The target was the Type VII secretion system (Wss) protein ESAT-6 from Actinokineospora.

Target sequence: MSIQEEAQRLNGVADRVPVNATQQFLSELGNIGAEVSSILGSTSTSGNITNLLHQAESHAEALNQALQQARQAIQDAAQHHLTG

Starting minibinder: SDEILLLILLLLALLPFLEEFAKNPAARSPVEGISSNISQAMKQLASFIEDDDELEAASSAAESAKKKFSGDESGEAIEEFDQSIEDLRRRRRR

Co-folded model of the target and the binder:
Amino acid sequence: MSIQEEAQRLNGVADRVPVNATQQFLSELGNIGAEVSSILGSTSTSGNITNLLHQAESHAEALNQALQQARQAIQDAAQHHLTG
Amino acid sequence: SDEILLLILLLLALLPFLEEFAKNPAARSPVEGISSNISQAMKQLASFIEDDDELEAASSAAESAKKKFSGDESGEAIEEFDQSIEDLRRRRRR
């Protein structure tokens, strides 16, 4: 396997890191949080649920950043093969 | 109610996707936070369900979601939620 083929395989792996799926997950989680507020109204219990979902959204943003960093690290490894 | 059960089912449908995200080791901490927060939210949503048949439907959906994904992270969150349903059902029978 050539150095060029190895770099292309690493870039293929980077493309499979699910960065777009985490953005869609974040969007769906936000939609569900809005539905909770709509169905349950403004109570202390619905406030607890929406706070939990807002915390989950914060973690989903961190997840997206972690996956973008992982994708970049794989791309950097591919570039290192090309430049040695 | 139908609406509350639907919200639980939507959240359950999100949890198995976390196993795909957790394949990257850097994602494990955020995935743990997401799964914990979603499990707690589903537990509190379930407290609004009065109908025992709807609670059983939520438990059945949790078991189905667990079978789709064998990962530890979403599996533990789903199991904790399923256990909380059984605890709620026991308290109401007593």
């Amino acid at each position: 396997m050539s150095i060029q083929e190895e770099a292309q395989r690493l870039n293929g792996v980077a493309d499979r890191v699910p960065v777009n799926a985490t953005q869609q997950f974040l969007s769906e989680l936000g939609n569900i949080g809005a539905e909770v507020s709509s169905i349950l109204g403004s109570t202390s219990t619905s406030g607890n649920i929406t706070n939990l979902l807002h915390q989950a959204e914060s973690h989903a943003e961190a997840l997206n950043q972690a996956l973008q960093q992982a994708r970049q690290a794989i791309q950097d490894a591919a570039q290192h093969h090309l430049t040695g | 109610s139908d609406e509350i059960l639907l919200l639980i089912l939507l959240l359950l449908a999100l949890l198995p996707f976390l196993e795909e995200f957790a394949k990257n080791p850097a994602a494990r901490s955020p995935v743990e936070g997401i799964s914990s927060n979603i499990s707690q939210a589903m537990k509190q949503l379930a407290s609004f369900i009065e109908d025992d048949d709807e609670l059983e439907a939520a438990s059945s959906a949790a078991e189905s979601a667990k079978k789709k994904f064998s990962g530890d992270e979403s599996g533990e969150a789903i199991e904790e939620f399923d256990q909380s349903i059984e605890d709620l059902r026991r308290r109401r029978r007593r």

All structures and effects described here were computed from models of the binding interface, not measured.

Round 1 combined F21V, N24E, P30F and N37D in the binder, and was predicted to diminish binding. In the first helix, F21 had reached target P18, A21, T22, F25 and L63, whereas valine met only P18. Loop position 24 shifted from target L67 to P18, and F30 kept the proline's partners. In the second helix, D37 added hydrogen bonds to target H59 and the A56 backbone. Lost nonpolar contact may have outweighed those bonds, but no swap was isolated.

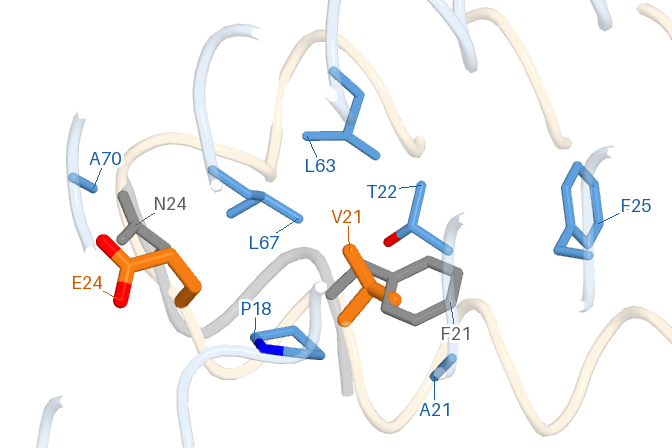
F21V and N24E near target P18, F25, L63 and L67, with old side chains in gray, new ones in orange and target residues in blue. Throughout, dashed lines are the polar contacts of just the one model drawn; the text counts only contacts that most of the models share.

In round 2, I4M, F21L, N24R and F48V were predicted to be very harmful. Binder I4 and F48 had covered target L40 at one end of the site, while F21 and N24 had met L63 and L67 at the other. The variant could not be placed reliably on the target, so its contacts offered no explanation.

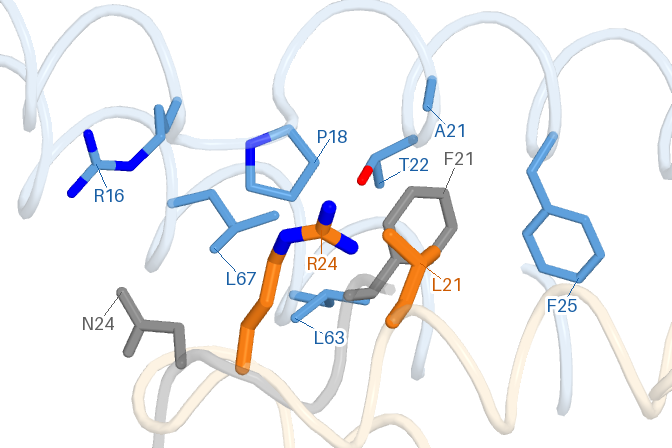
F21L and N24R with target P18, F25, L63 and L67.

Round 3 paired I4V with L10K, both in the first helix, and was predicted to boost binding. Valine only grazed target L40, where isoleucine had made firmer contact. K10 still lay against target I32, as leucine had, and added a salt bridge to E35. Lysine plausibly suited this spot because its carbon chain can cover a nonpolar neighbor while its tip reaches an acid. Both swaps were carried forward.

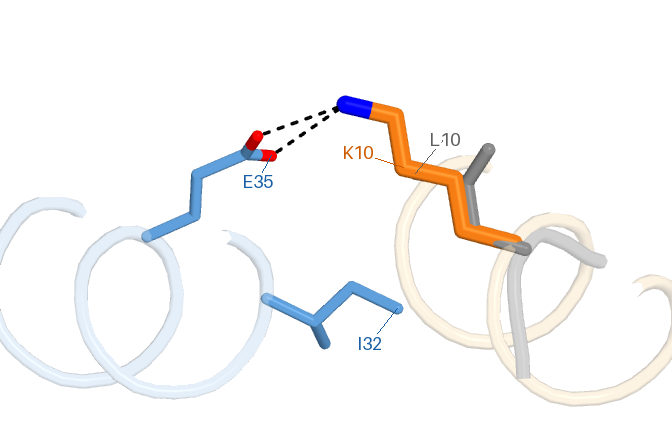
L10K beside target I32 and E35.

L7D, the only swap in round 4, was predicted to diminish binding sharply. Binder L7 had nestled against target E35, V36 and I39. Aspartate gave up that packing and put a negative charge close to E35, so lost hydrophobic burial and repulsion probably both contributed. Farther away, binder N37 lost a hydrogen bond to the target's A56 backbone.

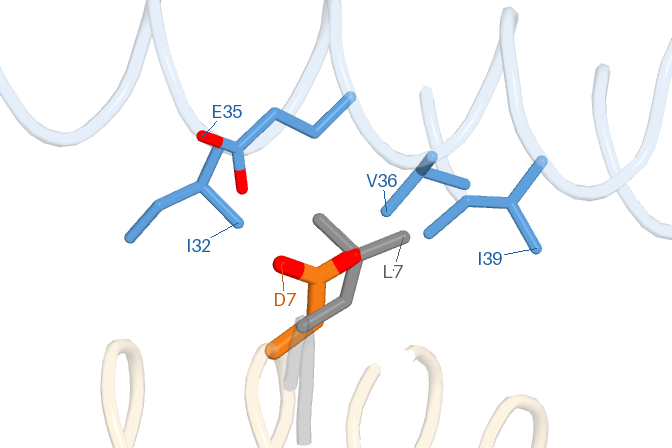
L7D among target I32, E35, V36 and I39.

Round 5 brought L7N, G33I, N37L and L45W, with a very harmful predicted effect. No trustworthy complex emerged. The set again made binder position 7 polar, removed N37's hydrogen bond to target Q55, and added bulk near target H59 and I49. Any of these could have mattered.

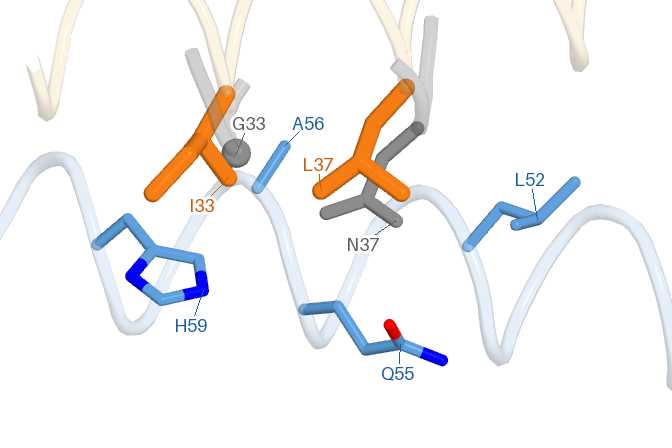
N37L and G33I near target Q55, A56 and H59.

For round 6, the swaps L9K, F21V, N37L and F48L were predicted to be helpful. Binder position 9 had no consistent partner before or after. V21 let go of target F25 and L63 and sat against P18, A21 and T22, while binder E20 gained target A21 and binder N24 moved from L67 to P18. L37 gave up asparagine's hydrogen bonds but stayed against target Q55 and A56, and L48 kept L40 and T45 while losing I49.

The end of the first helix may have settled better around target P18, though no swap could be credited alone. F21V and N37L had each appeared in a losing set, a reminder that a group's outcome need not apply to its members. All four swaps joined the best design so far.

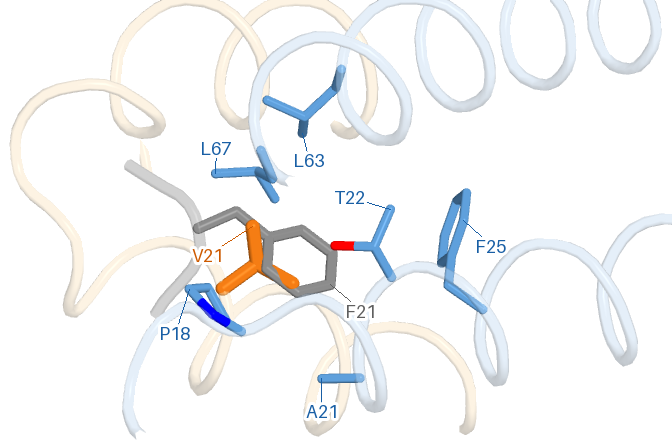
F21V with target P18, A21, T22, F25 and L63.

Round 7 tried Q44V and L45Y, which were predicted to diminish binding greatly. Both second-helix residues had touched target I49, and Q44 had also hydrogen-bonded to N48. The model found no dependable arrangement for the variant. Like round 5, it placed a large aromatic at binder position 45, so crowding there was possible but unproven.

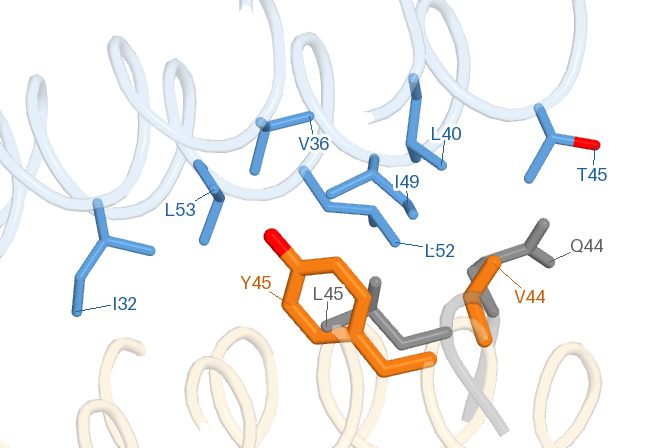
Q44V and L45Y near target L40, I49 and L53.

Q40N and L48K, in round 8, were predicted to be harmless, though no improvement, and were not kept. The shorter N40 still met target L52. K48 retained target T45 but lost L40, suggesting that this end of the second helix had some tolerance.

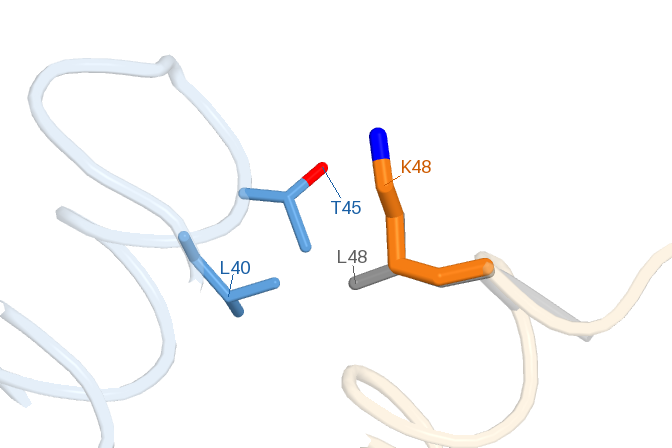
L48K beside target L40 and T45.

In round 9, V21L alone was predicted to be harmful. Leucine kept target P18 and T22 but lost A21, and binder N24 came away from P18. The compact valine apparently fitted this corner better and left its neighbor better placed.

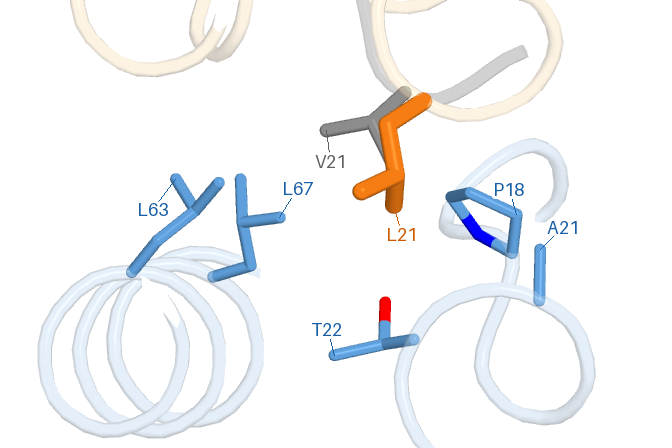
V21L near target P18, A21 and T22.

Round 10 made P30V, V31W, I34W and Q44D in the second helix, for a large predicted drop in binding. Binder positions 30 and 31 lost target L63, which W34 picked up alongside isoleucine's old partners F25, H59 and A60. D44 kept target I49 but lost N48 and its hydrogen bond. The first helix also shed contacts with target A21, F25 and E35, so the added bulk may have pushed the binder out of position.

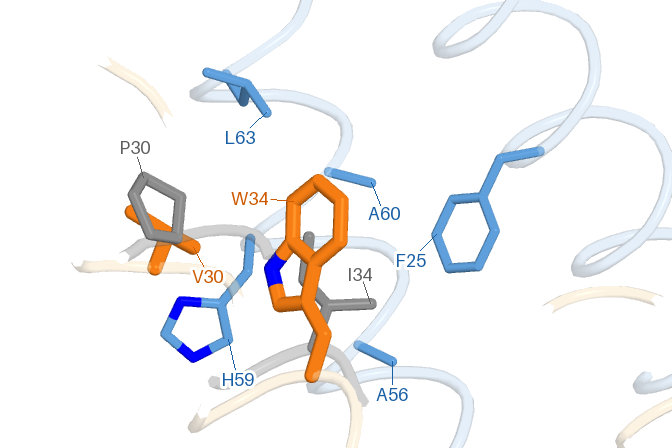
I34W and P30V with target F25, H59, A60 and L63.

Round 11 introduced E56D, which was predicted to boost binding. This position in the binder's third helix had no consistent contact with the target as either acid, so the contacts did not explain the gain. The swap was carried forward.

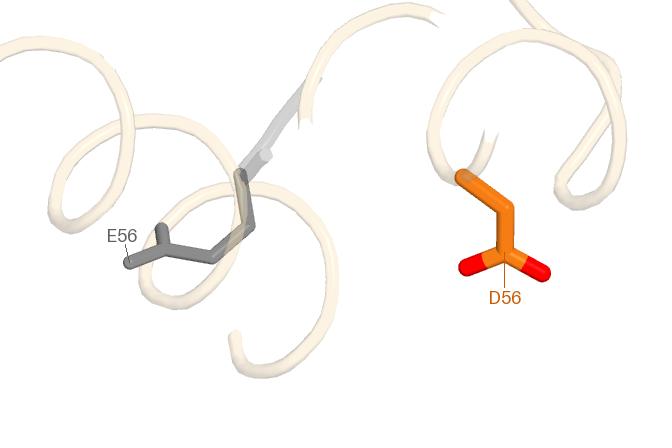
E56D, with the old binder laid onto the new pose and no target residue close enough to draw.

I8P and K23G made up round 12 and were predicted to be very harmful. Neither binder position engaged the target before or after, but both lay in the first helix. Proline interrupts helical hydrogen bonding and glycine adds flexibility, so the pair probably destabilized a helix that carried much of the interface.

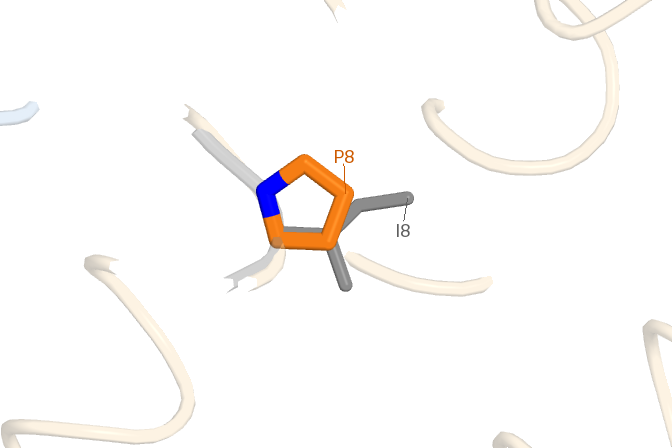
I8P, with no target residue close enough to draw.

In round 13, Q40K and Q44Y left predicted binding about the same. K40 touched target L52 as glutamine had. In the best design so far, Q44 met only target I49, whereas tyrosine spread over T45, N48, I49 and L52. The broader contact brought no net benefit, and neither swap was kept.

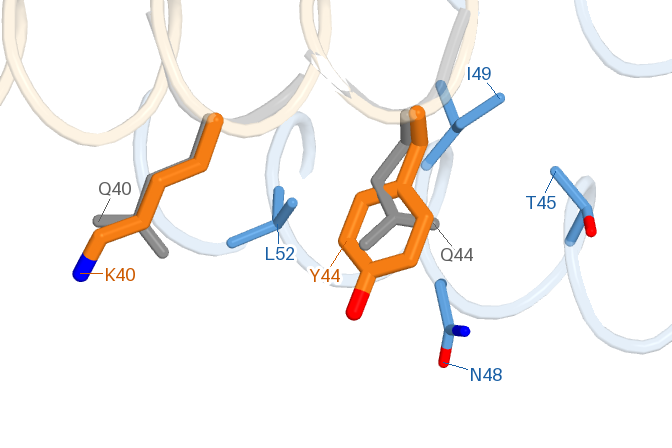
Q44Y and Q40K against target T45, N48, I49 and L52.

Round 14 combined L11F, F17H, L18P and L48Y, and was predicted to diminish binding severely. F11 extended from target I32 to V36 and L53, and Y48 kept leucine's partners. However, H17 lost target Q24 and F25, and the proline at binder position 18 lost F25 too. Neighboring first-helix contacts with target P18, A21 and L29 also disappeared. Uncovering F25 while putting proline into the helix was a likely cause.

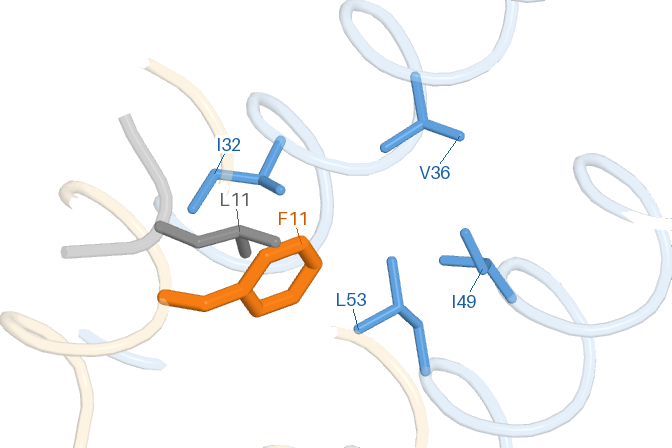
L11F among target I32, V36, I49 and L53.

The single swap K10V in round 15 was predicted to be very harmful. Valine still touched target I32 but lost the packing and salt bridge with E35, and binder A41 lost target L53. Since leucine had also met I32 without bridging to E35, this supported lysine's reach and charge as a source of the round 3 gain. Valine's weaker preference for helices may have added to the loss.

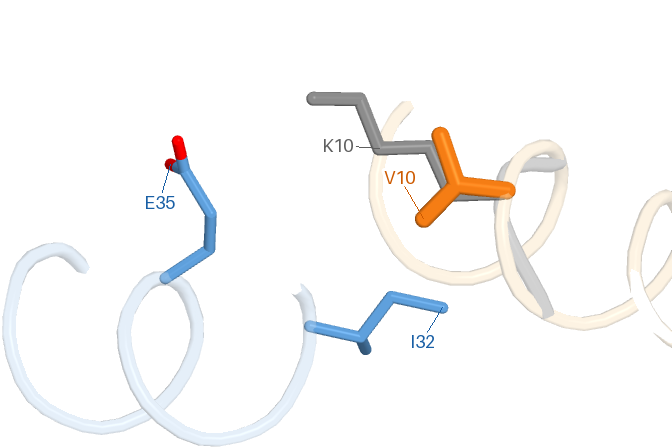
K10V beside target I32 and E35.

Round 16 paired I38L with S74V and was predicted to be harmless, with no gain. Leucine met target F25 just as isoleucine had, and position 74 in the binder's fourth helix stayed off the interface. Neither swap was kept.

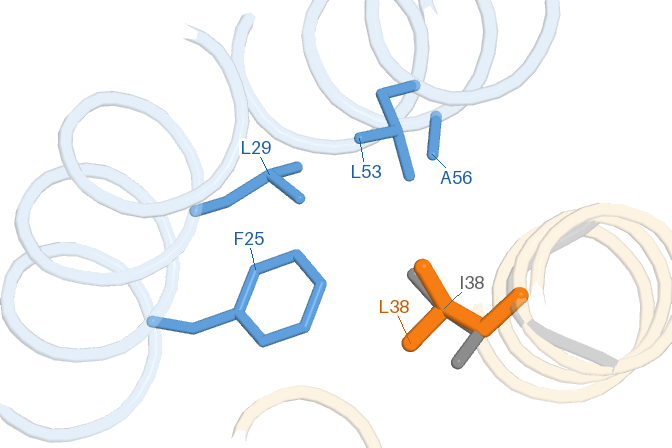
I38L near target F25, L29, L53 and A56.

L12K and Q44Y were predicted to diminish binding in round 17. Y44 again reached beyond target I49, this time to N48 and L52, while binder position 12 had no regular partner in either form. Q44Y had been tolerated in round 13, which cast suspicion on L12K, perhaps through the binder's own folding. That remained uncertain because the earlier round also included Q40K.

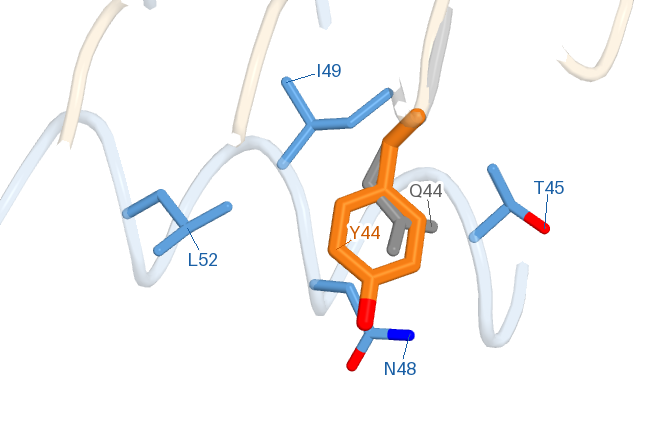
Q44Y with target T45, N48, I49 and L52.

In round 18, L7W and L14E had a harmful predicted effect. W7 kept leucine's partners, added target I32 and L40, and hydrogen-bonded to E35, although binder E3 lost its packing with I39 and K10 its packing with E35. E14 lost target L29 and I32 and brought a negative charge near E28. As in round 4, an acid had replaced a leucine beside a target glutamate, which may have outweighed anything tryptophan offered.

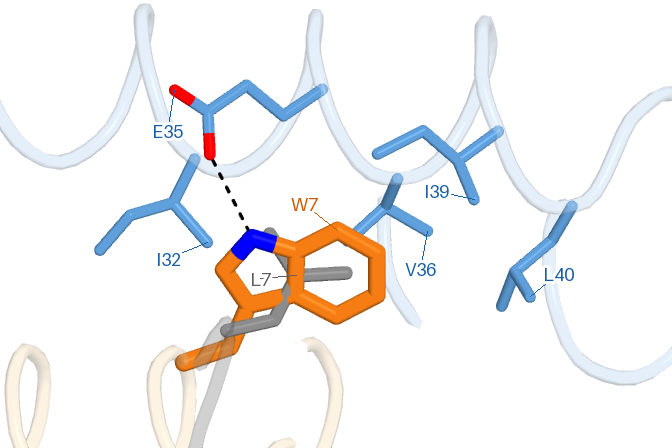
L7W against target I32, E35, V36, I39 and L40.

The best design overall came from round 11 and carried I4V, L9K, L10K, F21V, N37L, F48L and E56D. It was predicted to bind far better than the starting design, with a confidently modelled interface.

Final design: SDEVLLLIKKLLALLPFLEEVAKNPAARSPVEGISSLISQAMKQLASLIEDDDELDAASSAAESAKKKFSGDESGEAIEEFDQSIEDLRRRRRR

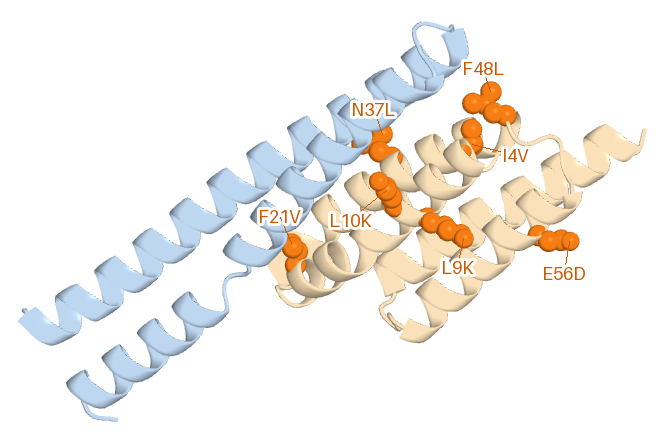
The final complex, with the target in pale blue, the binder in pale orange and side chains that differ from the start as orange spheres.

The predictions favored two intact binder helices presenting mostly nonpolar side chains to this target. On the first, leucines at 7, 11 and 14 covered target L29, I32, V36 and I39, and binder F17 and L18 met target F25. The clearest preferences were for leucine over aspartate at 7, lysine at 10 to pair with target E35, and valine over leucine at 21 beside target P18, A21 and T22.

On the second helix, the favored design used medium aliphatic side chains: I34 and I38 against target F25, L37 against Q55 and A56, and L45 against I49, with the small A41 beside L52 and L53. Binder positions 38, 40 and 48 tolerated some variation, and a broader footprint at 44 brought no predicted gain.

The predictions argued against acids near target E35 and E28, and against proline or glycine in the first helix, even away from the interface. Large aromatics at binder positions 34 and 45 also looked unfavorable. Of these warnings, only the acid at position 7 was tested on its own.